User: The target is a bacterial protein with a putative pyridoxamine 5'-phosphate oxidase domain: MEIRHSADELLGRFKRGSTGILGTVNTNTNESRLRVMYYGVDDDFNCYMMSTKGSPKVEQISMCSSVAFLIFVVEEPYDLSWEIEVNGQAVFLDNDSEIQIALKTMMDRNPFADVALESGITRQFDFFKLIPVTIRFRIYGEALQGNEPTILEFDSNKMP

The starting minibinder is: DVKEELIERLREFAEESDSEDDRFEFLENIKDVIIELLEEVPDDDEAIRVLRRILDAFEIMLD

Computed backbone of the complex, before any changes:
């Protein structure tokens, strides 16, 4: 029996979270690097994030825009725990209207984004949009029963 | 409201700062403003939690 979850369910779960783990590649060292990121997600599964200019993650993304992003939520009972894994492309935002969209998408999630928007201190930050290529979703109880993850595929021809 | 007070202090800091030449100093000063306000509200658990969440979110962006 195949278990399938709708895109609307995945989006609803994605919007419940506020933090995930962003994976980037340091092409100078060939290391994978991970860190926690606050995010906001829009109705098309794009994730918006902000970071300080000159941070290691910004340098790594500028050299290799292919990134991974994972959120997971532990539920009670544990069998209801779940994760969403995104593989996609990070694109820096460089105009005011896109930055405003990013800030507004994050403002209920990232406590500092709200402060930055209202205080007007945005110039020292980079904003980027994670455009999904593949999203994998699984509920741990279903995975333990041998069920495959739900997979969303996105059209790579629309990537910037 | 402690969040509104922080916003005002950061706005005033940004107006007085030459941020274009001193990015790392600017970012460190943002952190200092948050920490300074934390020290001014030592007996208010709610205000401390709000400011701490903001500081943690800021520090994540530095890595």
């Amino acid at each position: 029996m195949e278990i399938r979850h709708s895109a609307d369910e995945l989006l609803g779960r994605f919007k419940r979270g506020s933090t995930g783990i962003l994976g980037t590649v340091n092409t100078n060292t060939n290391e994978s690097r991970l860190r926690v990121m606050y995010y906001g997600v829009d109705d098309d599964f794009n994730c918006y994030m902000m970071s300080t200019k000159g941070s290691p993650k910004v340098e790594q993304i500028s050299m290799c825009s292919s990134v991974a992003f994972l959120i997971f939520v532990v539920e009670e009972p544990y069998d209801l725990s779940w994760e969403i894994e995104v593989n996609g492309q990070a694109v820096f935002l460089d105009n005011d209207s896109e930055i405003q969209i990013a800030l507004k998408t994050m403002m209920d999630r990232n406590p500092f984004a709200d402060v930055a928007l209202e205080s007007g201190i945005t110039r020292q930050f980079d904003f980027f949009k994670l455009i999904p290529v593949t999203i994998r979703f699984r509920i741990y109880g279903e995975a333990l029963q041998g069920n495959e993850p739900t997979i969303l595929e996105f059209d790579s021809n629309k990537m910037p | 409201d402690v969040k509104e007070e922080l916003i005002e202090r950061l706005r005033e800091f940004a107006e007085e700062s030459d941020s274009e030449d001193d990015r790392f100093e600017f970012l460190e000063n943002i952190k200092d403003v948050i920490i300074e306000l934390l020290e001014e509200v030592p007996d208010d658990d709610e205000a401390i939690r709000v400011l701490r969440r903001i500081l943690d979110a800021f520090e994540i962006m530095l890595d």

Where do they meet?

Expert: The binder's three helices cover a site that includes target strand residues Val36, Tyr38, Met50, Thr52 and Phe125, helical residues Pro111, Phe112, Val115 and Glu118, and loop residues Lys57's neighbour Ser55, Ile121 and Gln124. All structures and binding outcomes here are computed, with no experiment behind them.

User: What happens when the binder takes p.Phe26Ser, p.Ile60Glu and p.Met61Gln?

Expert: Predicted binding is much weaker, and no reliable pose emerges. Originally, Phe26 rests on target Gln124, Ile60 on target Val36, Met37 and Tyr38, and Met61 on target Met50, Ser51, Phe112 and Phe125. Polar replacements probably suit these largely nonpolar surfaces poorly, though their effects cannot be separated.

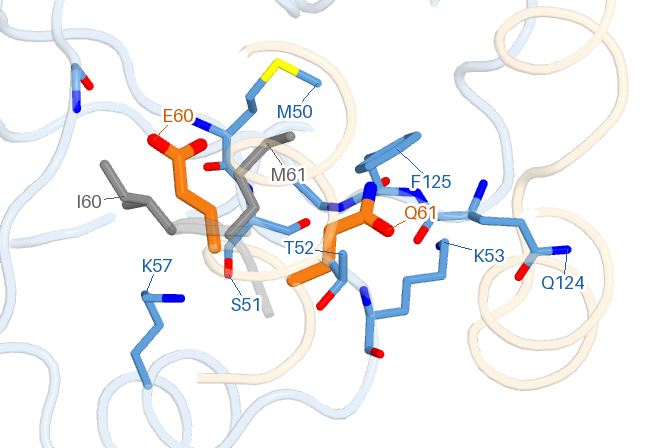
Binder mutations p.Met61Gln and p.Ile60Glu are shown near target Tyr38, Met50 and Phe125, with old side chains gray, new ones orange and target residues blue. The close-ups each come from a single predicted structure, whose polar contacts are dashed; a bond that most other predictions lack is treated as absent in the text.

User: What about p.Met61Ser with p.Asp63Gln?

Expert: The pair is predicted to weaken binding greatly, leaving the placement uncertain. Asp63 only grazes the target, so the likelier cause is serine's inability to reach across the hydrophobic patch that Met61 covers.

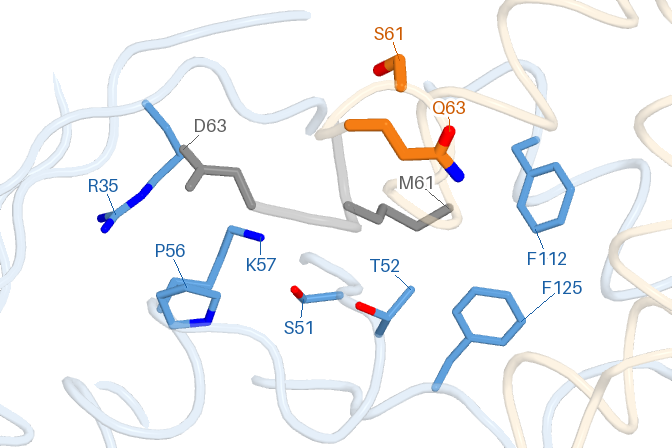
Mutations p.Met61Ser and p.Asp63Gln appear with target Arg35, Thr52, Phe112 and Phe125.

User: And p.Ile7Gln, p.Arg11Thr and p.Ala14Met in the first helix?

Expert: They bring a large predicted loss. Gln7 keeps isoleucine's contacts with target Val115 and Glu118 but loses Ser119, and the shorter Thr11 gives up arginine's hydrogen bond to the target Glu118 backbone. Met14 gains packing on target Ile121, apparently too little to compensate. Farther away, the backbone of binder Met61 loses hydrogen bonds to target Ser51 and Thr52.

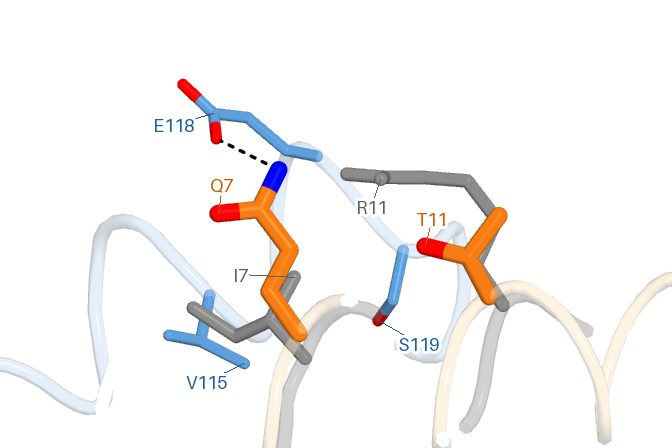
Mutations p.Ile7Gln and p.Arg11Thr are drawn beside target Val115, Glu118 and Ser119.

User: How does a design with p.Lys3Gln and p.Ile60Val fare?

Expert: It is predicted to destabilize the complex severely, and has no dependable pose. Neutral glutamine cannot reproduce Lys3's salt bridge with target Asp114, and valine offers less surface to target Val36, Met37 and Tyr38. Either could contribute.

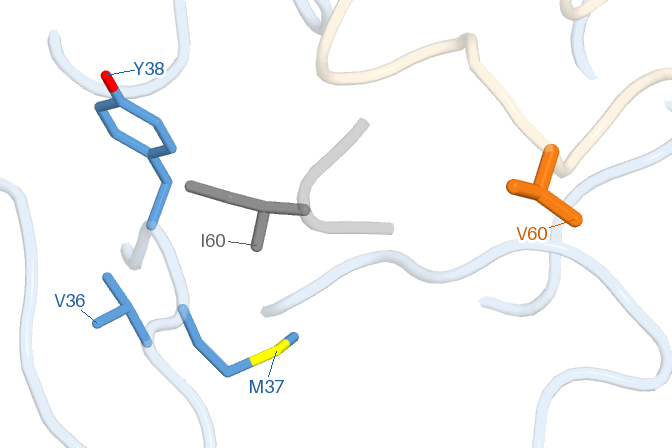
Mutation p.Ile60Val is shown with target Val36, Met37 and Tyr38.

User: What do p.Arg23Tyr and p.Asp63Asn do?

Expert: Predicted binding falls sharply, with no trustworthy arrangement of the chains. A rigid ring may fit poorly where flexible Arg23 lies against target Lys53 and Gln124. Asparagine also removes a negative charge near target Arg33, Arg35 and Lys57, although Asp63 hardly contacts them.

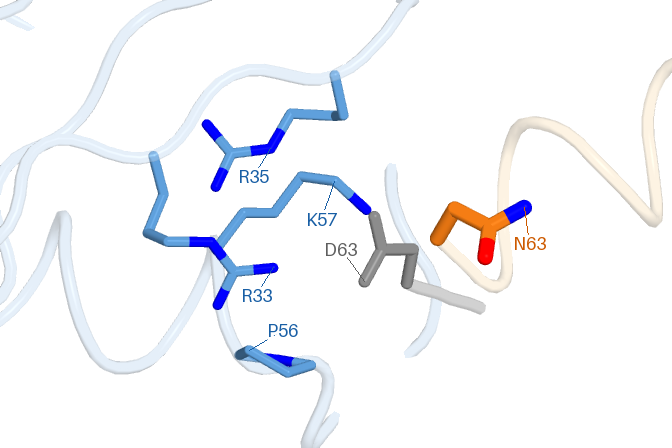
Mutation p.Asp63Asn sits alongside target Arg33, Arg35, Pro56 and Lys57.

User: Suppose the mutations are p.Lys3Leu and p.Arg53Phe?

Expert: Binding is predicted to be far weaker. Leu3 packs on target Pro111, replacing lysine's salt bridge to Asp114 and contact with Val115. Phe53 meets target Asn110, whereas arginine lies on Pro111, and binder Ile30 loses target Phe112. Some packing appears elsewhere, but the extra hydrophobicity does not seem to repay the lost charge pair and shifted fit.

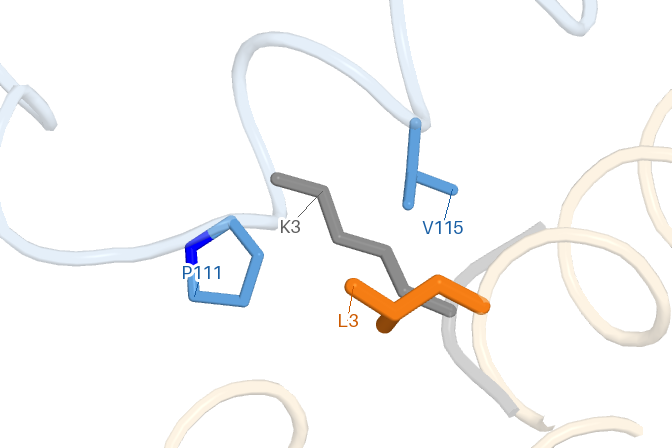
Mutation p.Lys3Leu is pictured with target Pro111 and Val115.

User: How about p.Leu6His, p.Ile54Glu and p.Met61Asp?

Expert: The predicted loss is large, and the binder finds no clear position. Leu6 touches target Val115, Ile54 covers target Pro111, Phe112 and Val115, and Met61 also reaches Phe112. Pressing polar or charged groups against this oily surface would strip away their water with little in return.

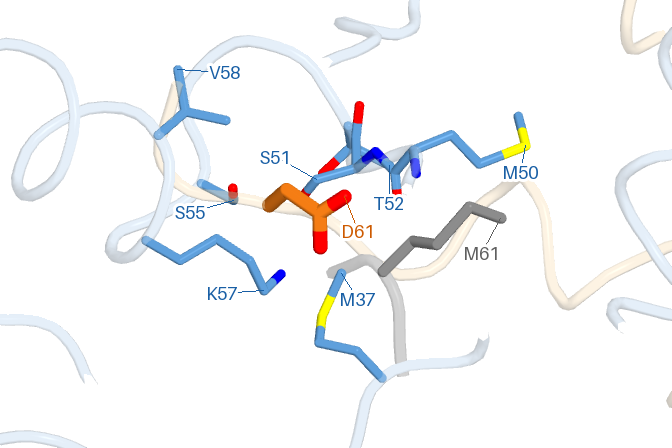
Mutation p.Met61Asp is shown among target Met50, Ser51, Thr52 and Lys57.

User: What follows from p.Ala57Glu and p.Ile60Met?

Expert: They are predicted to weaken binding substantially, without a credible pose. Little Ala57 fits against target Tyr38 and Pro111, where glutamate may be both too large and too polar. Met60 stays hydrophobic but changes the shape facing Tyr38, and its share is unknown.

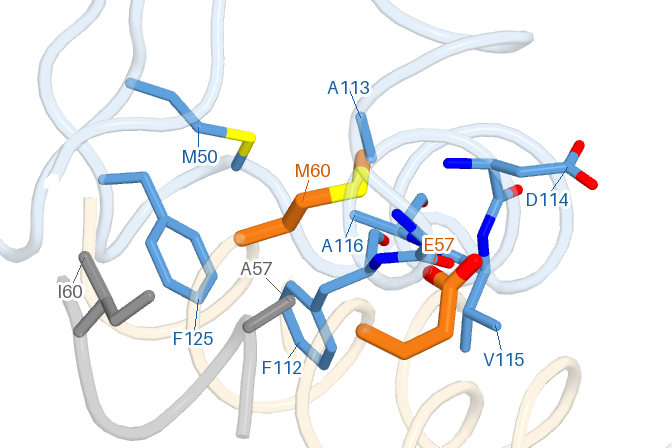
Mutations p.Ala57Glu and p.Ile60Met appear with target Met50, Pro111 and Phe112.

User: And p.Leu10Ile with p.Met61Arg?

Expert: Predicted binding is again much weaker, and the pose is unresolved. Isoleucine alters the branching of the side chain on target Ile121. Arginine is probably more disruptive, bringing positive charge to the target's Met50 and Phe125, close to its Lys57.

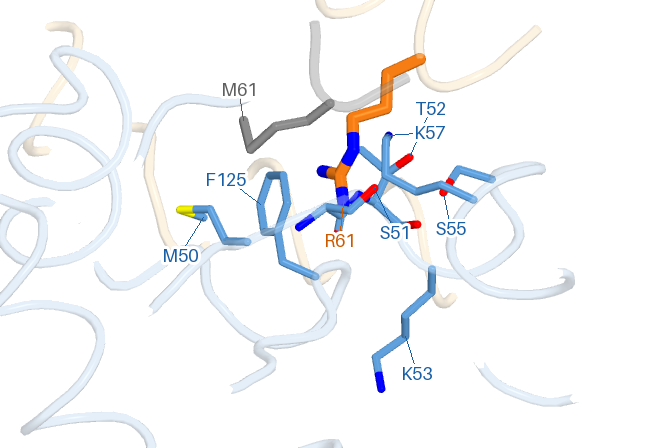
Mutation p.Met61Arg is drawn with target Met50, Lys57 and Phe125.

User: What is the effect of p.Glu20Leu and p.Ile30Gln?

Expert: The complex is predicted to be strongly destabilized, with no convincing placement. Glu20, in a loop, has no lasting target contact, while Ile30 packs on target Phe112 and Ile121. That points tentatively to the polar amide at position 30.

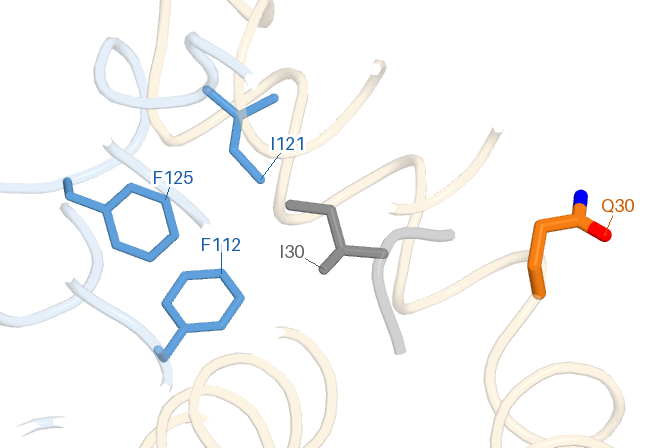
Mutation p.Ile30Gln is shown facing target Phe112, Ile121 and Phe125.

User: What about p.Val33Ile, p.Asp45Pro and p.Asp63Gln?

Expert: This design is predicted to strengthen binding and replaces the starting sequence as the best design so far. Binder positions 33 and 45 have no steady target contact before or after, and Gln63, like aspartate, only brushes target Arg35 and Lys57. Binder Phe13 newly packs on target Ile121. The mutations might adjust the binder's own fold, but their contacts do not explain the gain.

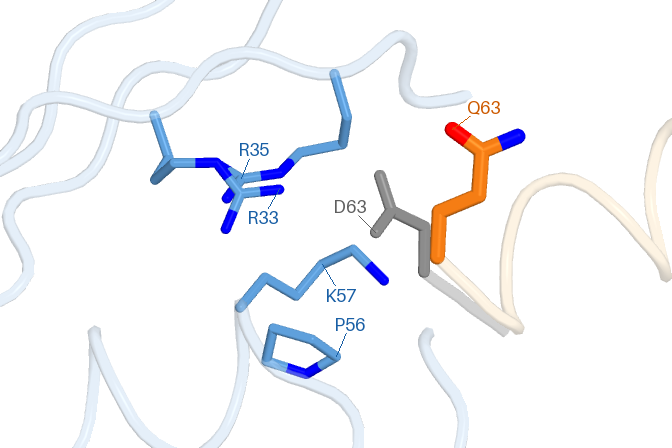
Mutation p.Asp63Gln appears beside target Arg33, Arg35, Pro56 and Lys57.

User: With those three carried forward, what do p.Phe13Thr, p.Ile60Val and p.Leu62Ala do?

Expert: Predicted binding is weaker than for the best design so far. Thr13 loses phenylalanine's contact with target Ile121, and Ala62 scarcely reaches target Thr52, on which leucine rests. Val60 still packs on target Val36 and Tyr38. Binder Leu27 also loses target Phe125, so the smaller side chains seem to loosen the interface more widely.

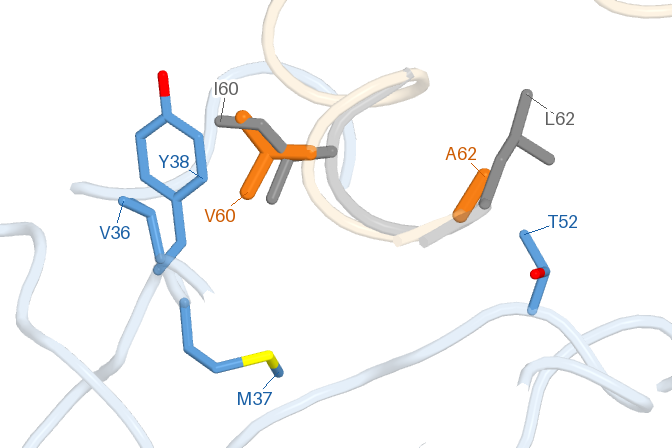
Mutations p.Ile60Val and p.Leu62Ala are shown with target Val36, Tyr38 and Thr52.

User: How do p.Arg11Gly and p.Ala57Arg compare?

Expert: They give a large predicted loss and no reliable pose. Glycine removes the side chain that hydrogen-bonds to the target Glu118 backbone, and it tends to loosen helices. Arg57, like glutamate earlier, may crowd target Tyr38 and Pro111.

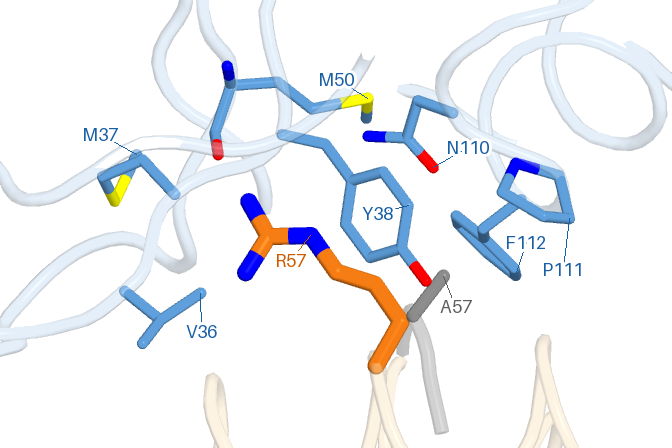
Mutation p.Ala57Arg is pictured near target Tyr38, Pro111 and Phe112.

User: And p.Leu6Val with p.Leu27Phe?

Expert: The pair is predicted to stabilize the complex, making this the best design so far. Val6 keeps the contact with target Val115. Phe27 retains leucine's contacts with target Thr52 and Phe125 and adds Gln124, plausibly because a broad ring covers more surface. Binder Lys3 and Leu10 gain packing on target Asp114 and Val115, respectively, while binder Arg23 and Met61 lose some hydrogen bonding. Neither mutation can be credited alone.

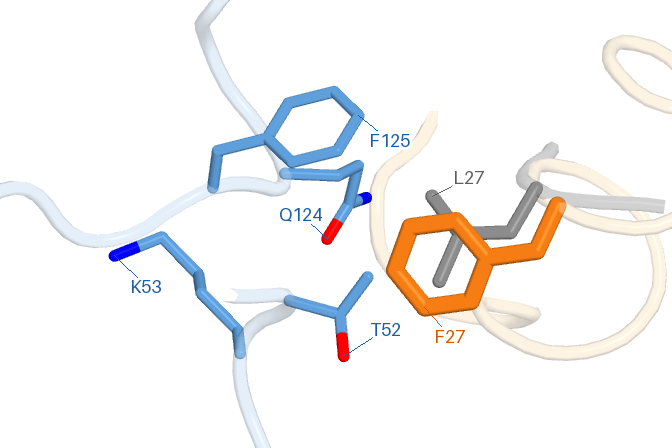
Mutation p.Leu27Phe is drawn with target Thr52, Lys53, Gln124 and Phe125.

User: Building on that design, what about p.Ile30Trp and p.Met61Lys?

Expert: Predicted binding drops steeply, leaving the pose in doubt. Tryptophan may overfill the space Ile30 occupies against target Phe112, Ile121 and Phe125. Lysine has roughly methionine's length but brings a charge to the same aromatic patch.

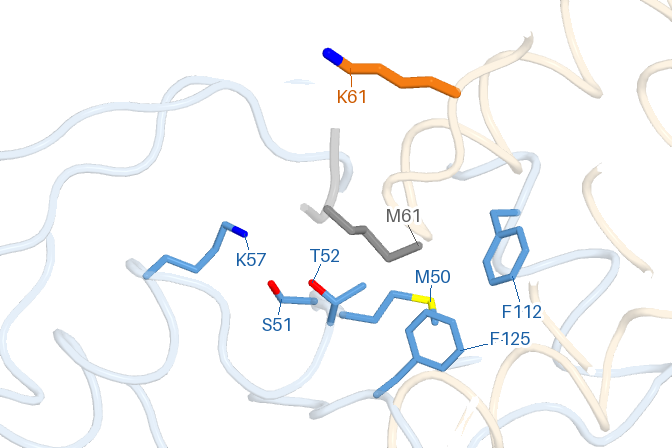
Mutation p.Met61Lys is shown with target Met50, Lys57, Phe112 and Phe125.

User: What happens with p.Arg23Leu and p.Met61Ser?

Expert: They are predicted to weaken binding greatly, and no dependable pose forms. Leucine cannot make the hydrogen bond that Arg23 now gives target Gln124, and serine lacks methionine's nonpolar reach.

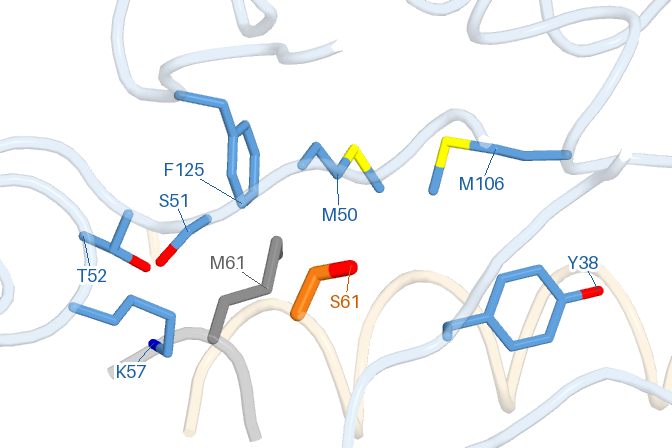
Mutation p.Met61Ser appears among target Met50, Thr52 and Phe125.

User: How about p.Val6Leu, p.Ile60Leu and p.Met61Ser?

Expert: The result is a large predicted loss, with the placement uncertain. Leu6 restores the starting residue beside target Val115, and Leu60 reshapes the side chain facing target Val36 and Tyr38. Both are conservative, so lost methionine packing is a plausible contributor, though not an isolated one.

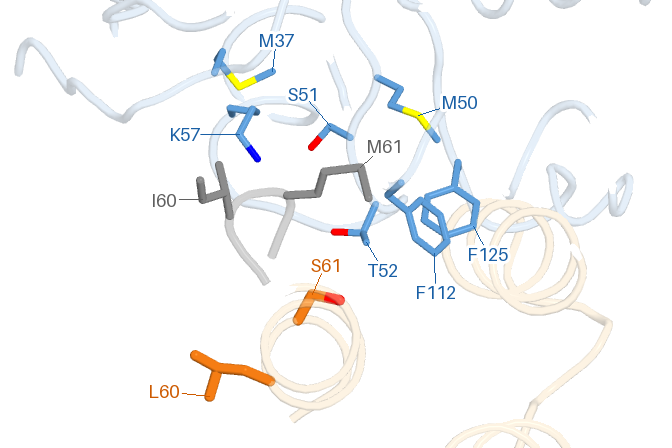
Mutations p.Met61Ser and p.Ile60Leu are drawn with target Met37, Met50, Phe112 and Phe125.

User: And p.Leu10Ile, p.Val50Thr and p.Met61Ser?

Expert: Predicted binding is weaker, so the best design so far stands. Here a pose does form: Ser61 keeps backbone hydrogen bonds to target Ser51, Thr52 and Lys57 but loses methionine's packing. Ile10 stays on target Ile121 and trades Val115 for Ser119, while binder Lys3 and Val6 also lose target Val115. Binder position 50 has no steady target contact either way. Serine at 61 thus permits docking, but backbone bonds apparently do not replace hydrophobic coverage.

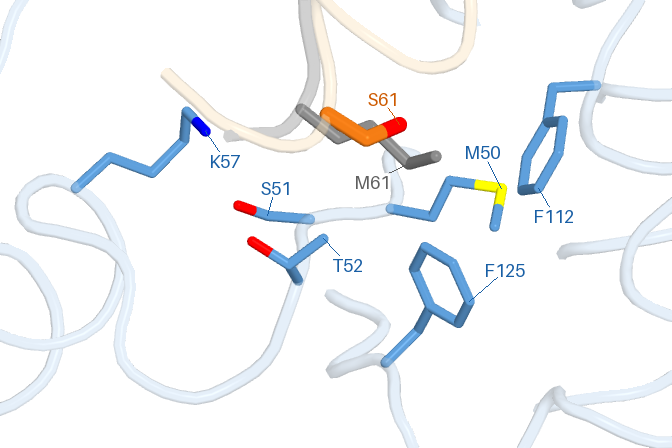
Mutation p.Met61Ser is shown beside target Ser51, Thr52, Lys57 and Phe112.

User: Which design is best overall?

Expert: The one carrying p.Leu6Val, p.Leu27Phe, p.Val33Ile, p.Asp45Pro and p.Asp63Gln. Its predicted binding is much stronger than the starting binder's, and its interface is modelled with confidence. Its sequence is: DVKEEVIERLREFAEESDSEDDRFEFFENIKDIIIELLEEVPDDPEAIRVLRRILDAFEIMLQ

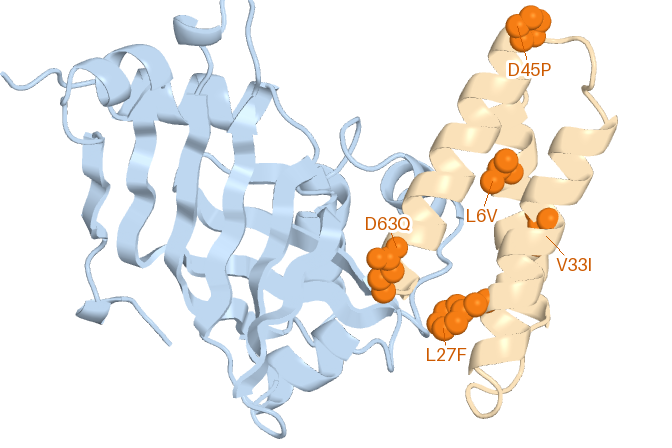
The whole final complex shows the target in pale blue and the binder in pale orange, with side chains that differ from the start as orange spheres.

User: What does this target want from a binder?

Expert: The predictions favor close hydrophobic coverage of target Phe112 and Phe125, supplied by binder Phe27, Ile30, Ile54, Phe58 and Met61. Methionine suits position 61, and every design with a polar or charged replacement there has weaker predicted binding. Beside it, small Ala57 and branched Ile60 fit target Tyr38, and Leu62 covers target Thr52. In the first helix, nonpolar side chains at 6, 7, 10, 13 and 14 line the target's Val115 and Ile121.

Around that core, the models favor long basic side chains: Lys3 pairing with target Asp114, Arg11 bonding to the target Glu118 backbone, and Arg23 bonding to target Gln124.

They disfavor charge or polarity in the hydrophobic center, extra bulk at 30 or 57, shorter side chains at 13 or 62, and removal of those polar links. Because the mutations come in groups, each single-position preference remains an inference.